# Sequence variants of a minibinder against a nucleotidyltransferase family protein

The target was a nucleotidyltransferase family protein from uncultured Shewanella sp.; the sequence shown may be a single domain of it.

Target sequence: MSLFNAAQLGLKENELNMLLHEIERFPVFTQVVLFGSRAKGTYKPGSDIDLAVMGDKVSSRDVSAFNYALNEETCLPYYFDIVHITQVSPAPLCRHIKEHGIVLASRFQN

Starting minibinder sequence: SSLSAAEIGDILRRLIVAGAEGDPEEARRLLEMFKRSSNEYARGLYFVLKDIPDDKAPAAYQEAWDDFQ

Structure prediction before any mutation:
């Protein structure tokens, strides 16, 4: 059961499904959280899709590969902004994600 | 190359001035420096500040500065 839907995020159903499918290719991300205007419901046509990725084993290569997959390899008509959340991330960003973020994927690391 | 803590602080102080002067072009230019940095903290500041409405920008920049130090 999903806690969100495509219309809420300003996406078509197939576009959300494609995004979720791409996320499945990156099991190193123990969480992927949508934040920003689409999470707050204040987006406009053309608004970026802001994604936070987390995980103890996430490398800069993983983030770059995910960014490339979403922005260059898919036919999704959006620009994706990817941020890696770590222990040194700014407190205001972490609060925004905690308070407004929409968890798209969550899994345990072995 | 990564922005240092001193450089991040300098950019934040400049953002506060840009917000107080109502200069959104300068604010966007300064935020691009955070966006382009390999420093993850600076990139995080970009994400929290990039969509703040102009009339709320001075308070948001001040809050980011207060949290930074």
């Amino acid at each position: 059961m999903s806690l969100f839907n495509a219309a809420q995020l300003g996406l078509k159903e197939n576009e959300l499904n494609m995004l979720l499918h791409e996320i499945e290719r990156f099991p190193v991300f123990t969480q992927v959280v949508l934040f920003g205007s689409r999470a707050k419901g204040t987006y406009k046509p053309g608004s970026d899709i802001d994604l936070a990725v987390m995980g103890d084993k996430v490398s800069s290569r993983d983030v770059s590969a995910f960014n490339y997959a979403l922005n260059e390899e898919t036919c999704l008509p959006y620009y994706f902004d990817i941020v890696h959340i770590t222990q040194v991330s700014p407190a205001p960003l972490c609060r925004h994600i905690k308070e407004h973020g929409i968890v798209l994927a969550s899994r345990f690391q072995n | 190359s990564s922005l240092s803590a001193a450089e991040i602080g300098d950019i934040l102080r400049r953002l506060i001035v840009a917000g107080a002067e109502g200069d959104p072009e300068e604010a966007r230019r300064l935020l691009e420096m955070f966006k382009r940095s390999s420093n993850e903290y600076a990139r995080g500041l970009y994400f929290v500040l990039k969509d703040i409405p102009d009339d709320k920008a001075p308070a948001a920049y001040q809050e980011a500065w207060d949290d930074f130090q």

All structures and all changes in binding described here were computed by a model that scores predicted interfaces; none was measured.

## Helix 3 of the binder and its flanks

The first variant, Glu40Lys/Tyr41Val/Asp51Glu, changed two neighbouring residues in binder helix 3 and one in the loop that follows it. The parent, here the starting design, could not be placed on the target with confidence, so no contacts can be assigned to the old residues. Against the target, the variant was predicted to perform worse than the parent, which was retained. The new residues could not be placed reliably either, and the contacts therefore offer no explanation.

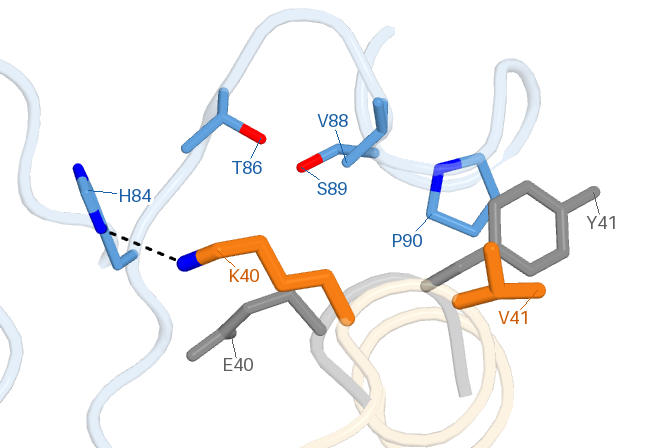
Close-up of Glu40Lys and Tyr41Val near target residues Thr86, Val88 and Pro90, with the old side chains in gray, the new ones in orange and the target in blue. Only one of the repeated predictions is pictured each time, with dashes for its possible hydrogen bonds; some don't hold up in repeat predictions, and the text doesn't count them.

The next variant, Glu40Lys/Tyr46Gly/Asp67His, combined two helix 3 mutations with one in helix 4. The contacts of the old residues were again unknown. As a result of the three mutations, predicted affinity toward the target was lost, and the parent stayed in place. No dependable contacts emerged. Glycine is a poor helix former, so Tyr46Gly may have loosened helix 3, but the combination does not isolate its effect.

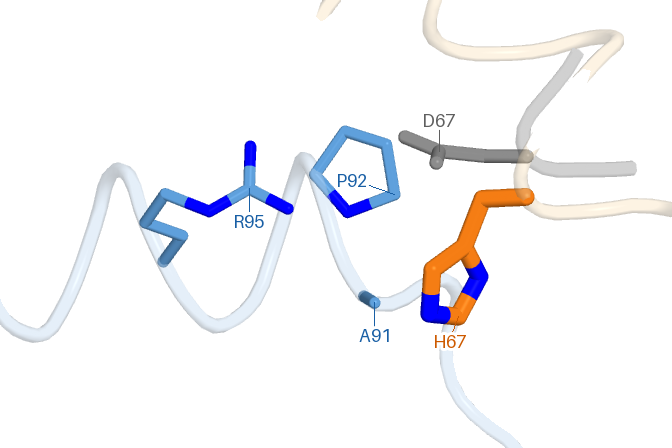
Close-up of Asp67His near target residues Ala91, Pro92 and Arg95.

Tyr41Glu/Arg43Lys followed, both in helix 3, again without assignable contacts in the parent. Following these mutations, the modelled binder–target complex showed impaired binding, and the parent was kept. The variant's pose remained uncertain. One possible reason is that Tyr41Glu exchanged a large aromatic side chain for a charged one, whereas Arg43Lys preserved the positive charge.

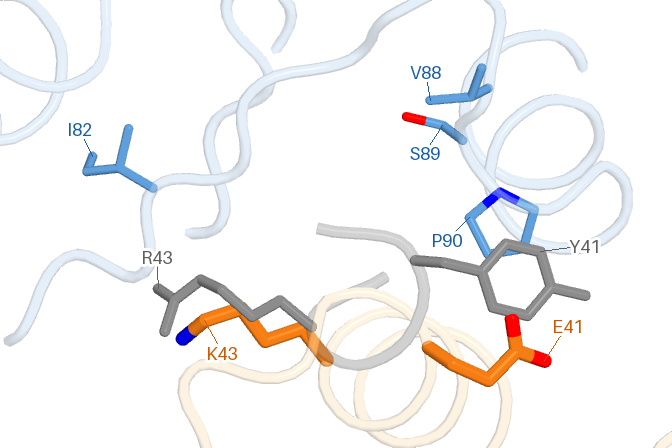
Close-up of Tyr41Glu and Arg43Lys near target residues Ile82, Val88, Ser89 and Pro90.

Phe47Met was a single mutation further along helix 3, at a position whose earlier contacts were also unknown. The Met47 form of the binder was predicted to grip the target far more tightly, and it became the new parent. Met47 was now modelled against target residues Phe35, Asp50, Asp81 and Val83. A plausible reason is that methionine, slender and flexible, adapts to this mixed surface more readily than a rigid ring.

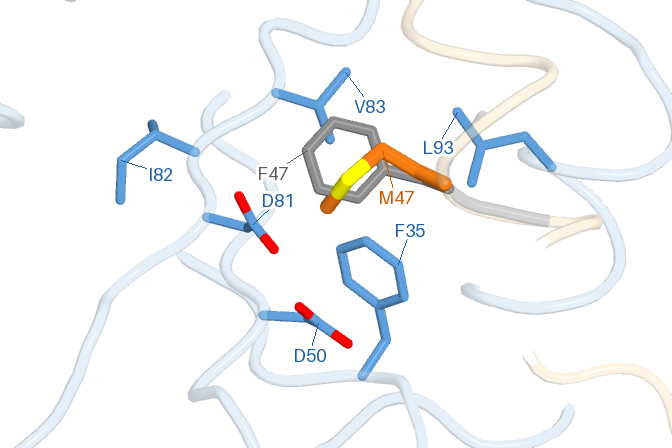
Close-up of Phe47Met near target residues Phe35, Asp50, Asp81 and Val83.

## Around target residues Ser89 to Pro92

With the parent now confidently placed, Tyr41 could be seen lying against target Ser89 and Pro90. Tyr41Ser was tested alone. Introducing it into the binder greatly decreased its predicted affinity for the target, and the parent was retained. Ser41 had no confidently modelled contact. Serine is probably too small and too polar to replace the aromatic surface that tyrosine offered to the proline.

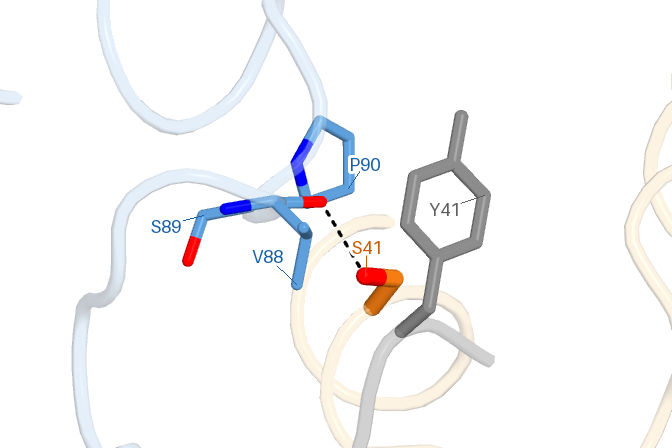
Close-up of Tyr41Ser near target residues Val88, Ser89 and Pro90.

Leu45Asp/Glu63Leu/Asp67Glu spanned helices 3 and 4. In the parent, Leu45 rested on target Pro90; Glu63 touched Pro92 and formed a salt bridge with Arg95; and the Asp67 side chain hydrogen-bonded to the backbone of Ala91 while contacting Ala91 and Pro92. The variant's engagement with the target was predicted to fade sharply, and the parent stood. None of the three new residues could be placed with confidence. Setting a charged aspartate where leucine had met a nonpolar proline may have contributed, though the mutations were not separated.

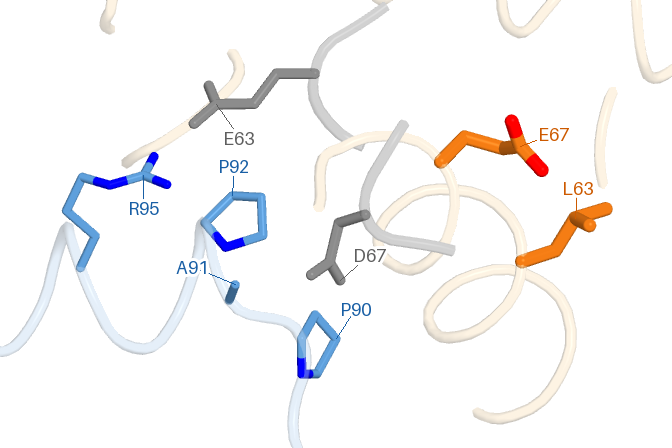
Close-up of Glu63Leu and Asp67Glu near target residues Pro90, Ala91, Pro92 and Arg95.

Leu45Phe/Met47Phe/Lys50Arg altered three helix 3 residues. Leu45 sat on target Pro90, Met47 lay among Phe35, Asp50, Asp81 and Val83, and Lys50 was salt-bridged to Asp50. Against the target, the variant was predicted to perform far worse than the parent, which was kept. Phe45 still met Pro90, Phe47 lost only Asp50, Arg50 bridged both Asp50 and Asp81, and Tyr41 gained Val88. Contacts so well preserved do not explain so large a drop; poorer fit of the bulkier side chains is only a possibility.

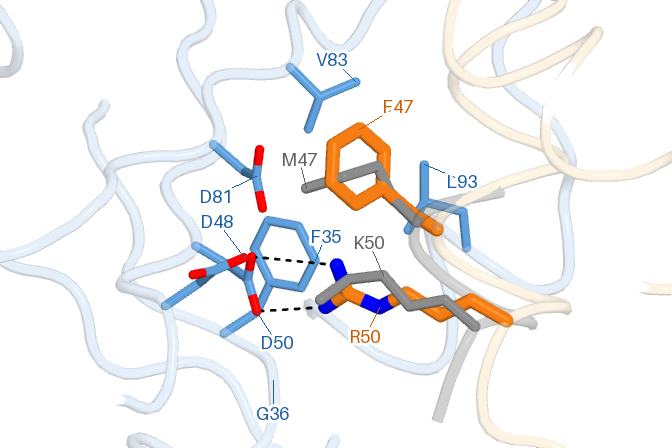
Close-up of Met47Phe and Lys50Arg near target residues Phe35, Asp50, Asp81 and Val83.

Gly44Asp/Leu45Arg placed two charged residues side by side in helix 3. Gly44 had made only slight contact with target Val83, Pro90 and Leu93, while Leu45 rested on Pro90. As a result of the two mutations, much of the predicted affinity toward the target was lost, and the parent remained. Neither new residue had a reliable contact. Charge introduced beside these nonpolar target residues is a likely cause, shared between the two positions.

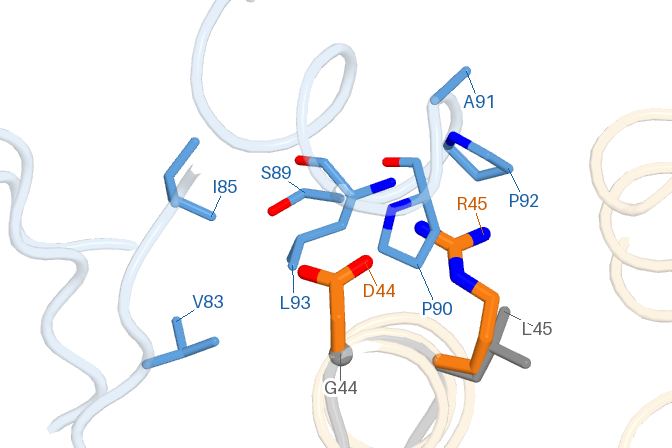
Close-up of Gly44Asp and Leu45Arg, laid onto the parent's pose, near target residues Val83, Pro90 and Leu93.

Glu40Phe/Gly44Ala/Glu63Tyr added bulk at three positions. Glu40 had grazed target His84, Gly44 had lightly met Val83, Pro90 and Leu93, and Glu63 had contacted Pro92 and bridged Arg95. Following these mutations, the modelled complex showed impaired binding, and the parent was retained. Phe40 now brushed Ser60, Ala44 rested on Pro90, and Tyr63 covered Ala91, Pro92 and Arg95, but Tyr41 lost its contact with Ser89. The added bulk may have shifted the binder slightly, at Tyr41's expense.

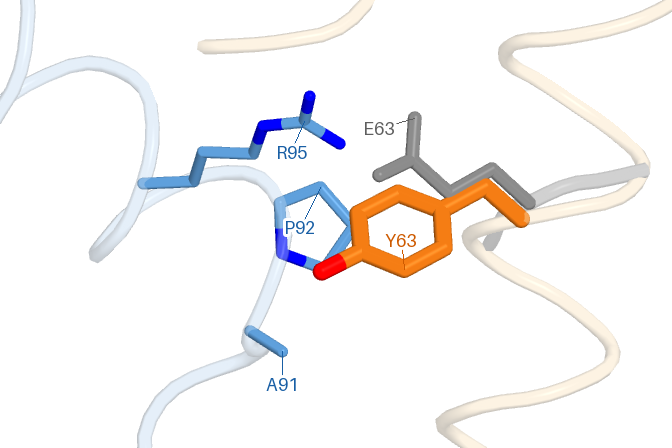
Close-up of Glu63Tyr near target residues Ala91, Pro92 and Arg95.

## The target's aspartates and the helix 4 contacts

Met47Lys/Lys50Arg returned to the acidic part of the target, where Met47 touched Phe35, Asp50, Asp81 and Val83 and Lys50 was paired with Asp50. This form of the binder was predicted to grip the target far less tightly, so the parent was kept. Yet Lys47 stayed against Phe35, Asp81 and Val83 and formed salt bridges with Asp50 and Asp81, while Arg50 kept its bridge to Asp50. The contacts do not explain the loss. Burying a charge beside Phe35 and Val83 may carry a cost that they do not show.

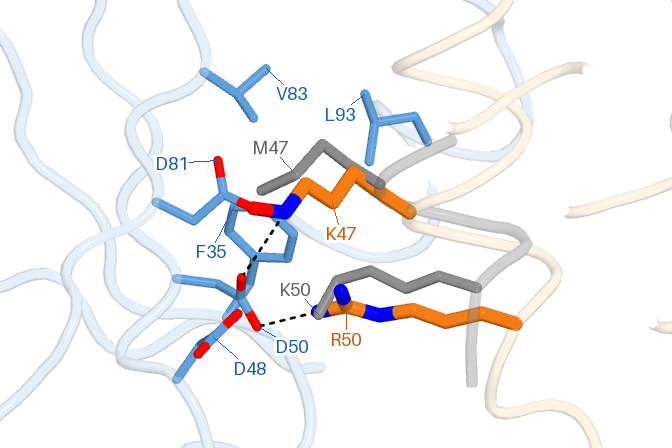
Close-up of Met47Lys and Lys50Arg near target residues Phe35, Asp50, Asp81 and Val83.

Glu63Ala/Ala64Glu in effect moved an acidic residue one place along helix 4. Glu63 had touched target Pro92 and bridged Arg95; Ala64 had just reached Pro92. Introducing the pair into the binder greatly decreased its predicted affinity for the target, and the parent stayed. Neither new residue had a confidently placed contact. Alanine is probably too short to cover Pro92 from position 63, and a charge at position 64 is a poor substitute.

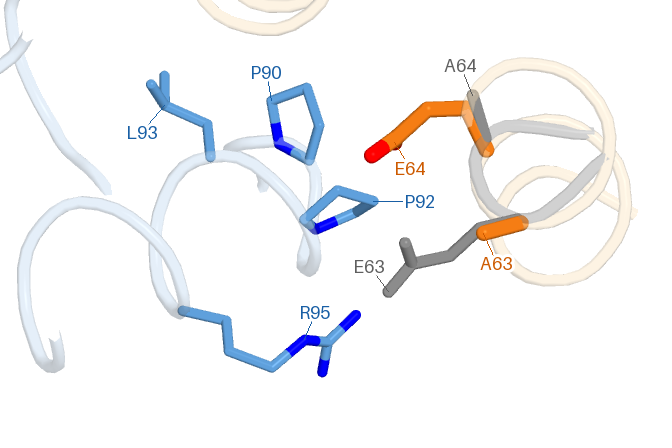
Close-up of Glu63Ala and Ala64Glu, laid onto the parent's pose, near target residues Pro92 and Arg95.

Tyr41Val was then tested alone, replacing the tyrosine that lay against target Ser89 and Pro90. The variant's engagement with the target was predicted to fade strongly, and the parent was retained. Val41 kept Pro90 and gained Val88 but no longer touched Ser89. Nonpolar character alone therefore seems insufficient here; valine lacks tyrosine's size and aromatic ring.

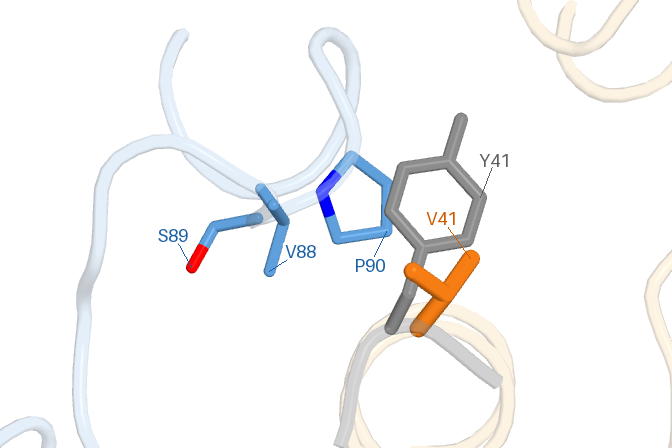
Close-up of Tyr41Val near target residues Val88, Ser89 and Pro90.

Lys50Glu/Glu63Gln changed one charged residue in each helix: Lys50, bridged to target Asp50, and Glu63, which met Pro92 and Arg95. Against the target, this variant was predicted to perform far worse than the parent, which was kept. Glu50 now sat near the like-charged Asp50, and Gln63 only grazed Arg95. New contacts from Val48 to target His96 and from binder Asp51 to target Lys40 did not compensate. Charge repulsion at position 50 is the likeliest reason, although Glu63Gln may have contributed.

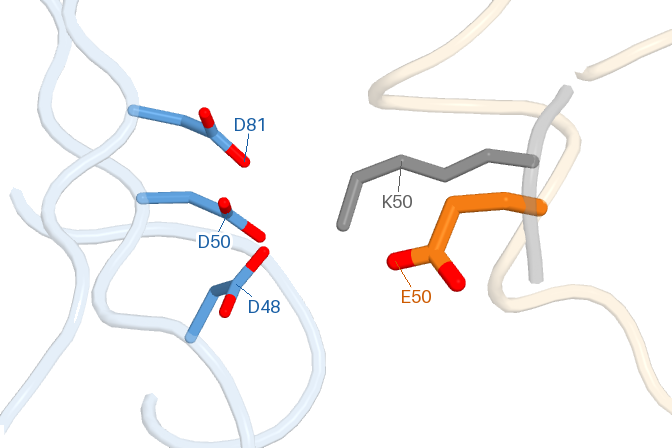
Close-up of Lys50Glu near target residues Asp48, Asp50 and Asp81.

Lys50Leu tested the same position alone, removing the lysine that bridged target Asp50. As a result of this mutation, predicted affinity toward the target was largely lost, and the parent remained. Leu50 held no steady contact. The inference is simple: leucine has no positive charge with which to answer the aspartates.

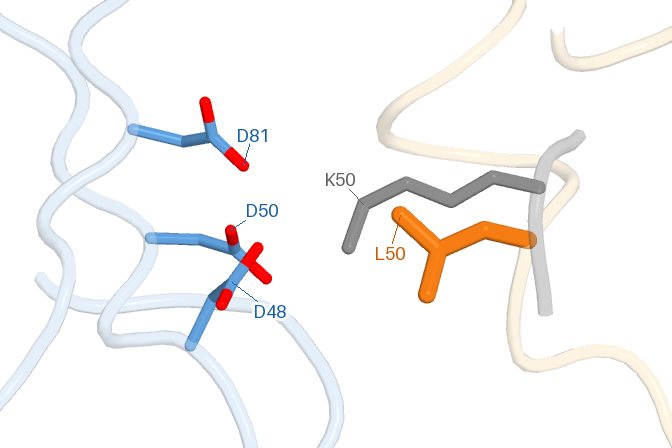
Close-up of Lys50Leu near target residues Asp48, Asp50 and Asp81.

## Facing Pro92, Leu93 and His96

Ala5Ser/Val48Tyr paired a helix 1 residue that had no steady contact with the target and a helix 3 valine that lay against target Pro92 and Leu93. Following these mutations, the modelled complex showed greatly improved binding, and the variant became the new parent. Tyr48 kept Pro92 and Leu93 and added His96; Met47 also gained Leu93, and Lys50 gained contact with Asp81. Ser5 still touched nothing steadily, so the larger aromatic side chain at position 48 is the likelier source of the gain, though the two were not separated.

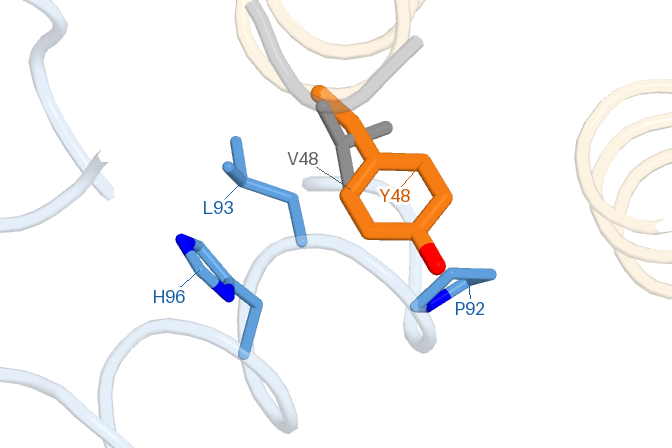
Close-up of Val48Tyr near target residues Pro92, Leu93 and His96.

Glu40Leu/Tyr48Leu/Glu63Ile made three positions more nonpolar. Glu40 had grazed target Thr86 and Val88, Tyr48 had covered Pro92, Leu93 and His96, and Glu63 had met Pro92 and bridged Arg95. This form of the binder was predicted to grip the target more tightly, and it became the parent. Leu40 lightly touched His84, Thr86 and Val88; Leu48 kept Pro92 and Leu93 without His96; and Ile63 kept Pro92 without the salt bridge. Nonpolar side chains probably suit the proline and leucine, but the gain cannot be assigned to any one mutation.

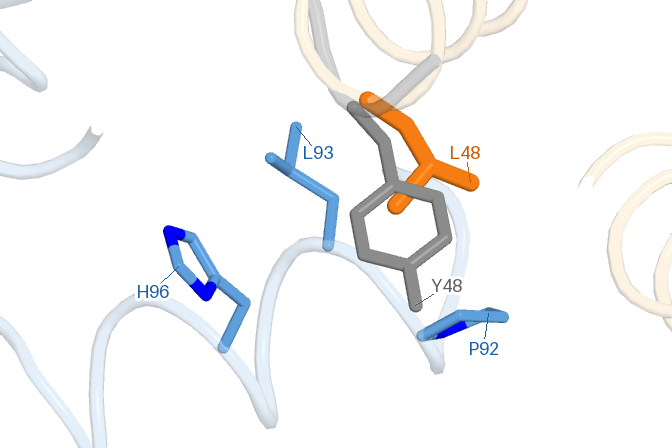
Close-up of Tyr48Leu near target residues Pro92, Leu93 and His96.

Ile63Met exchanged one nonpolar side chain for another in helix 4, where Ile63 rested on target Pro92. Introducing it left the binder's predicted affinity for the target about unchanged, and the parent was retained. Met63 lay against the same proline, so the similar size and polarity of the two residues probably account for the result.

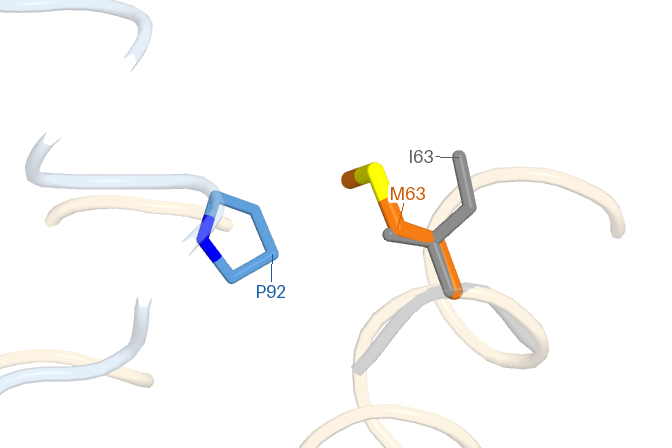
Close-up of Ile63Met near target residue Pro92.

Leu45Met/Met47Tyr/Lys50Arg changed three helix 3 contacts together. Leu45 rested on target Pro90; Met47 lay among Phe35, Asp50, Asp81, Val83 and Leu93; and Lys50 bridged Asp48, Asp50 and Asp81. The variant's engagement with the target was predicted to fade strongly, and the parent stood. None of the new residues could be placed with confidence. The bulkier, more polar tyrosine may have fitted poorly at position 47, but the mutations were not separated.

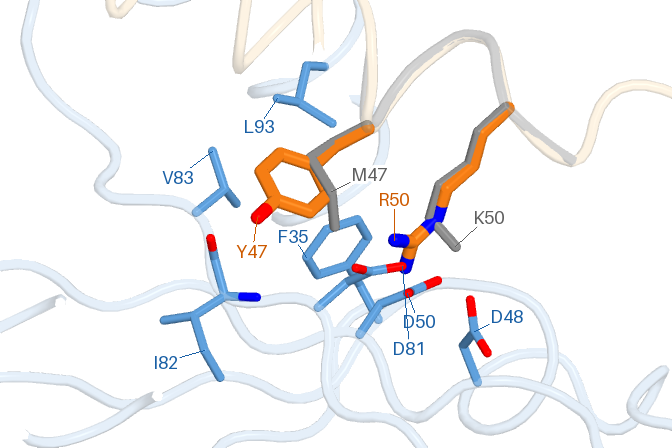
Close-up of Met47Tyr and Lys50Arg, laid onto the parent's pose, near target residues Phe35, Asp50, Asp81 and Leu93.

## The final complex

The best design overall was the Glu40Leu/Tyr48Leu/Glu63Ile variant. Relative to the starting sequence it carried Ser5, Leu40, Met47, Leu48 and Ile63, and it was predicted to bind far better.

Final minibinder sequence: SSLSSAEIGDILRRLIVAGAEGDPEEARRLLEMFKRSSNLYARGLYMLLKDIPDDKAPAAYQIAWDDFQ

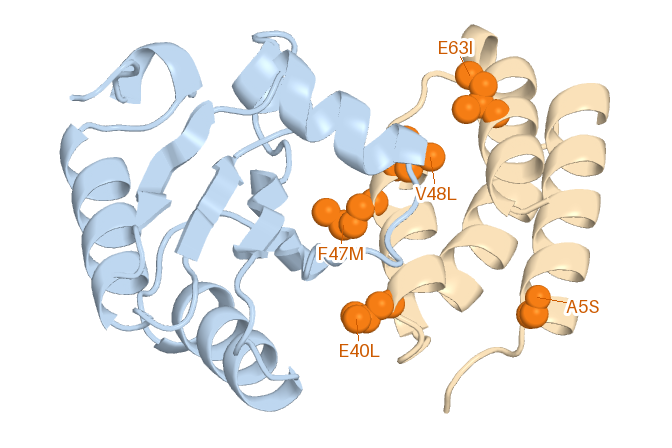
The whole final complex, with the target in pale blue, the binder in pale orange and the side chains that differ from the start shown as orange spheres.

## What this target wants from a binder

The predictions favor a helix 3 that meets both nonpolar and acidic target residues, supported by helix 4. At position 41 they favor tyrosine against Ser89 and Pro90: serine and valine each caused a large predicted loss on their own. At position 50 they favor lysine facing Asp48, Asp50 and Asp81. Leucine alone was much worse, and glutamate was much worse in combination. Arginine appeared only in losing combinations, so its own effect is unresolved.

Position 47 favored methionine, which outperformed phenylalanine in the direct comparison. Lysine and tyrosine there failed only alongside other mutations. Position 48 favored side chains that cover Pro92 and Leu93; tyrosine and then leucine accompanied gains, each within a combination. At position 63, isoleucine and methionine were predicted to be equivalent against Pro92, and the salt bridge to Arg95 appeared dispensable in the final context.

Leu45, against Pro90, is best kept: aspartate, arginine, phenylalanine and methionine all occurred in losing combinations, though none was tested alone. The same caution applies to Gly44 and to Asp67, whose side chain hydrogen-bonds to the backbone of Ala91. What to avoid, on these predictions, is negative charge facing the target's aspartates, charge against its prolines, and small side chains where Tyr41 sits. Binder Asp51 still lies near the like-charged target Asp50, and replacing it with a neutral or positive residue remains untested.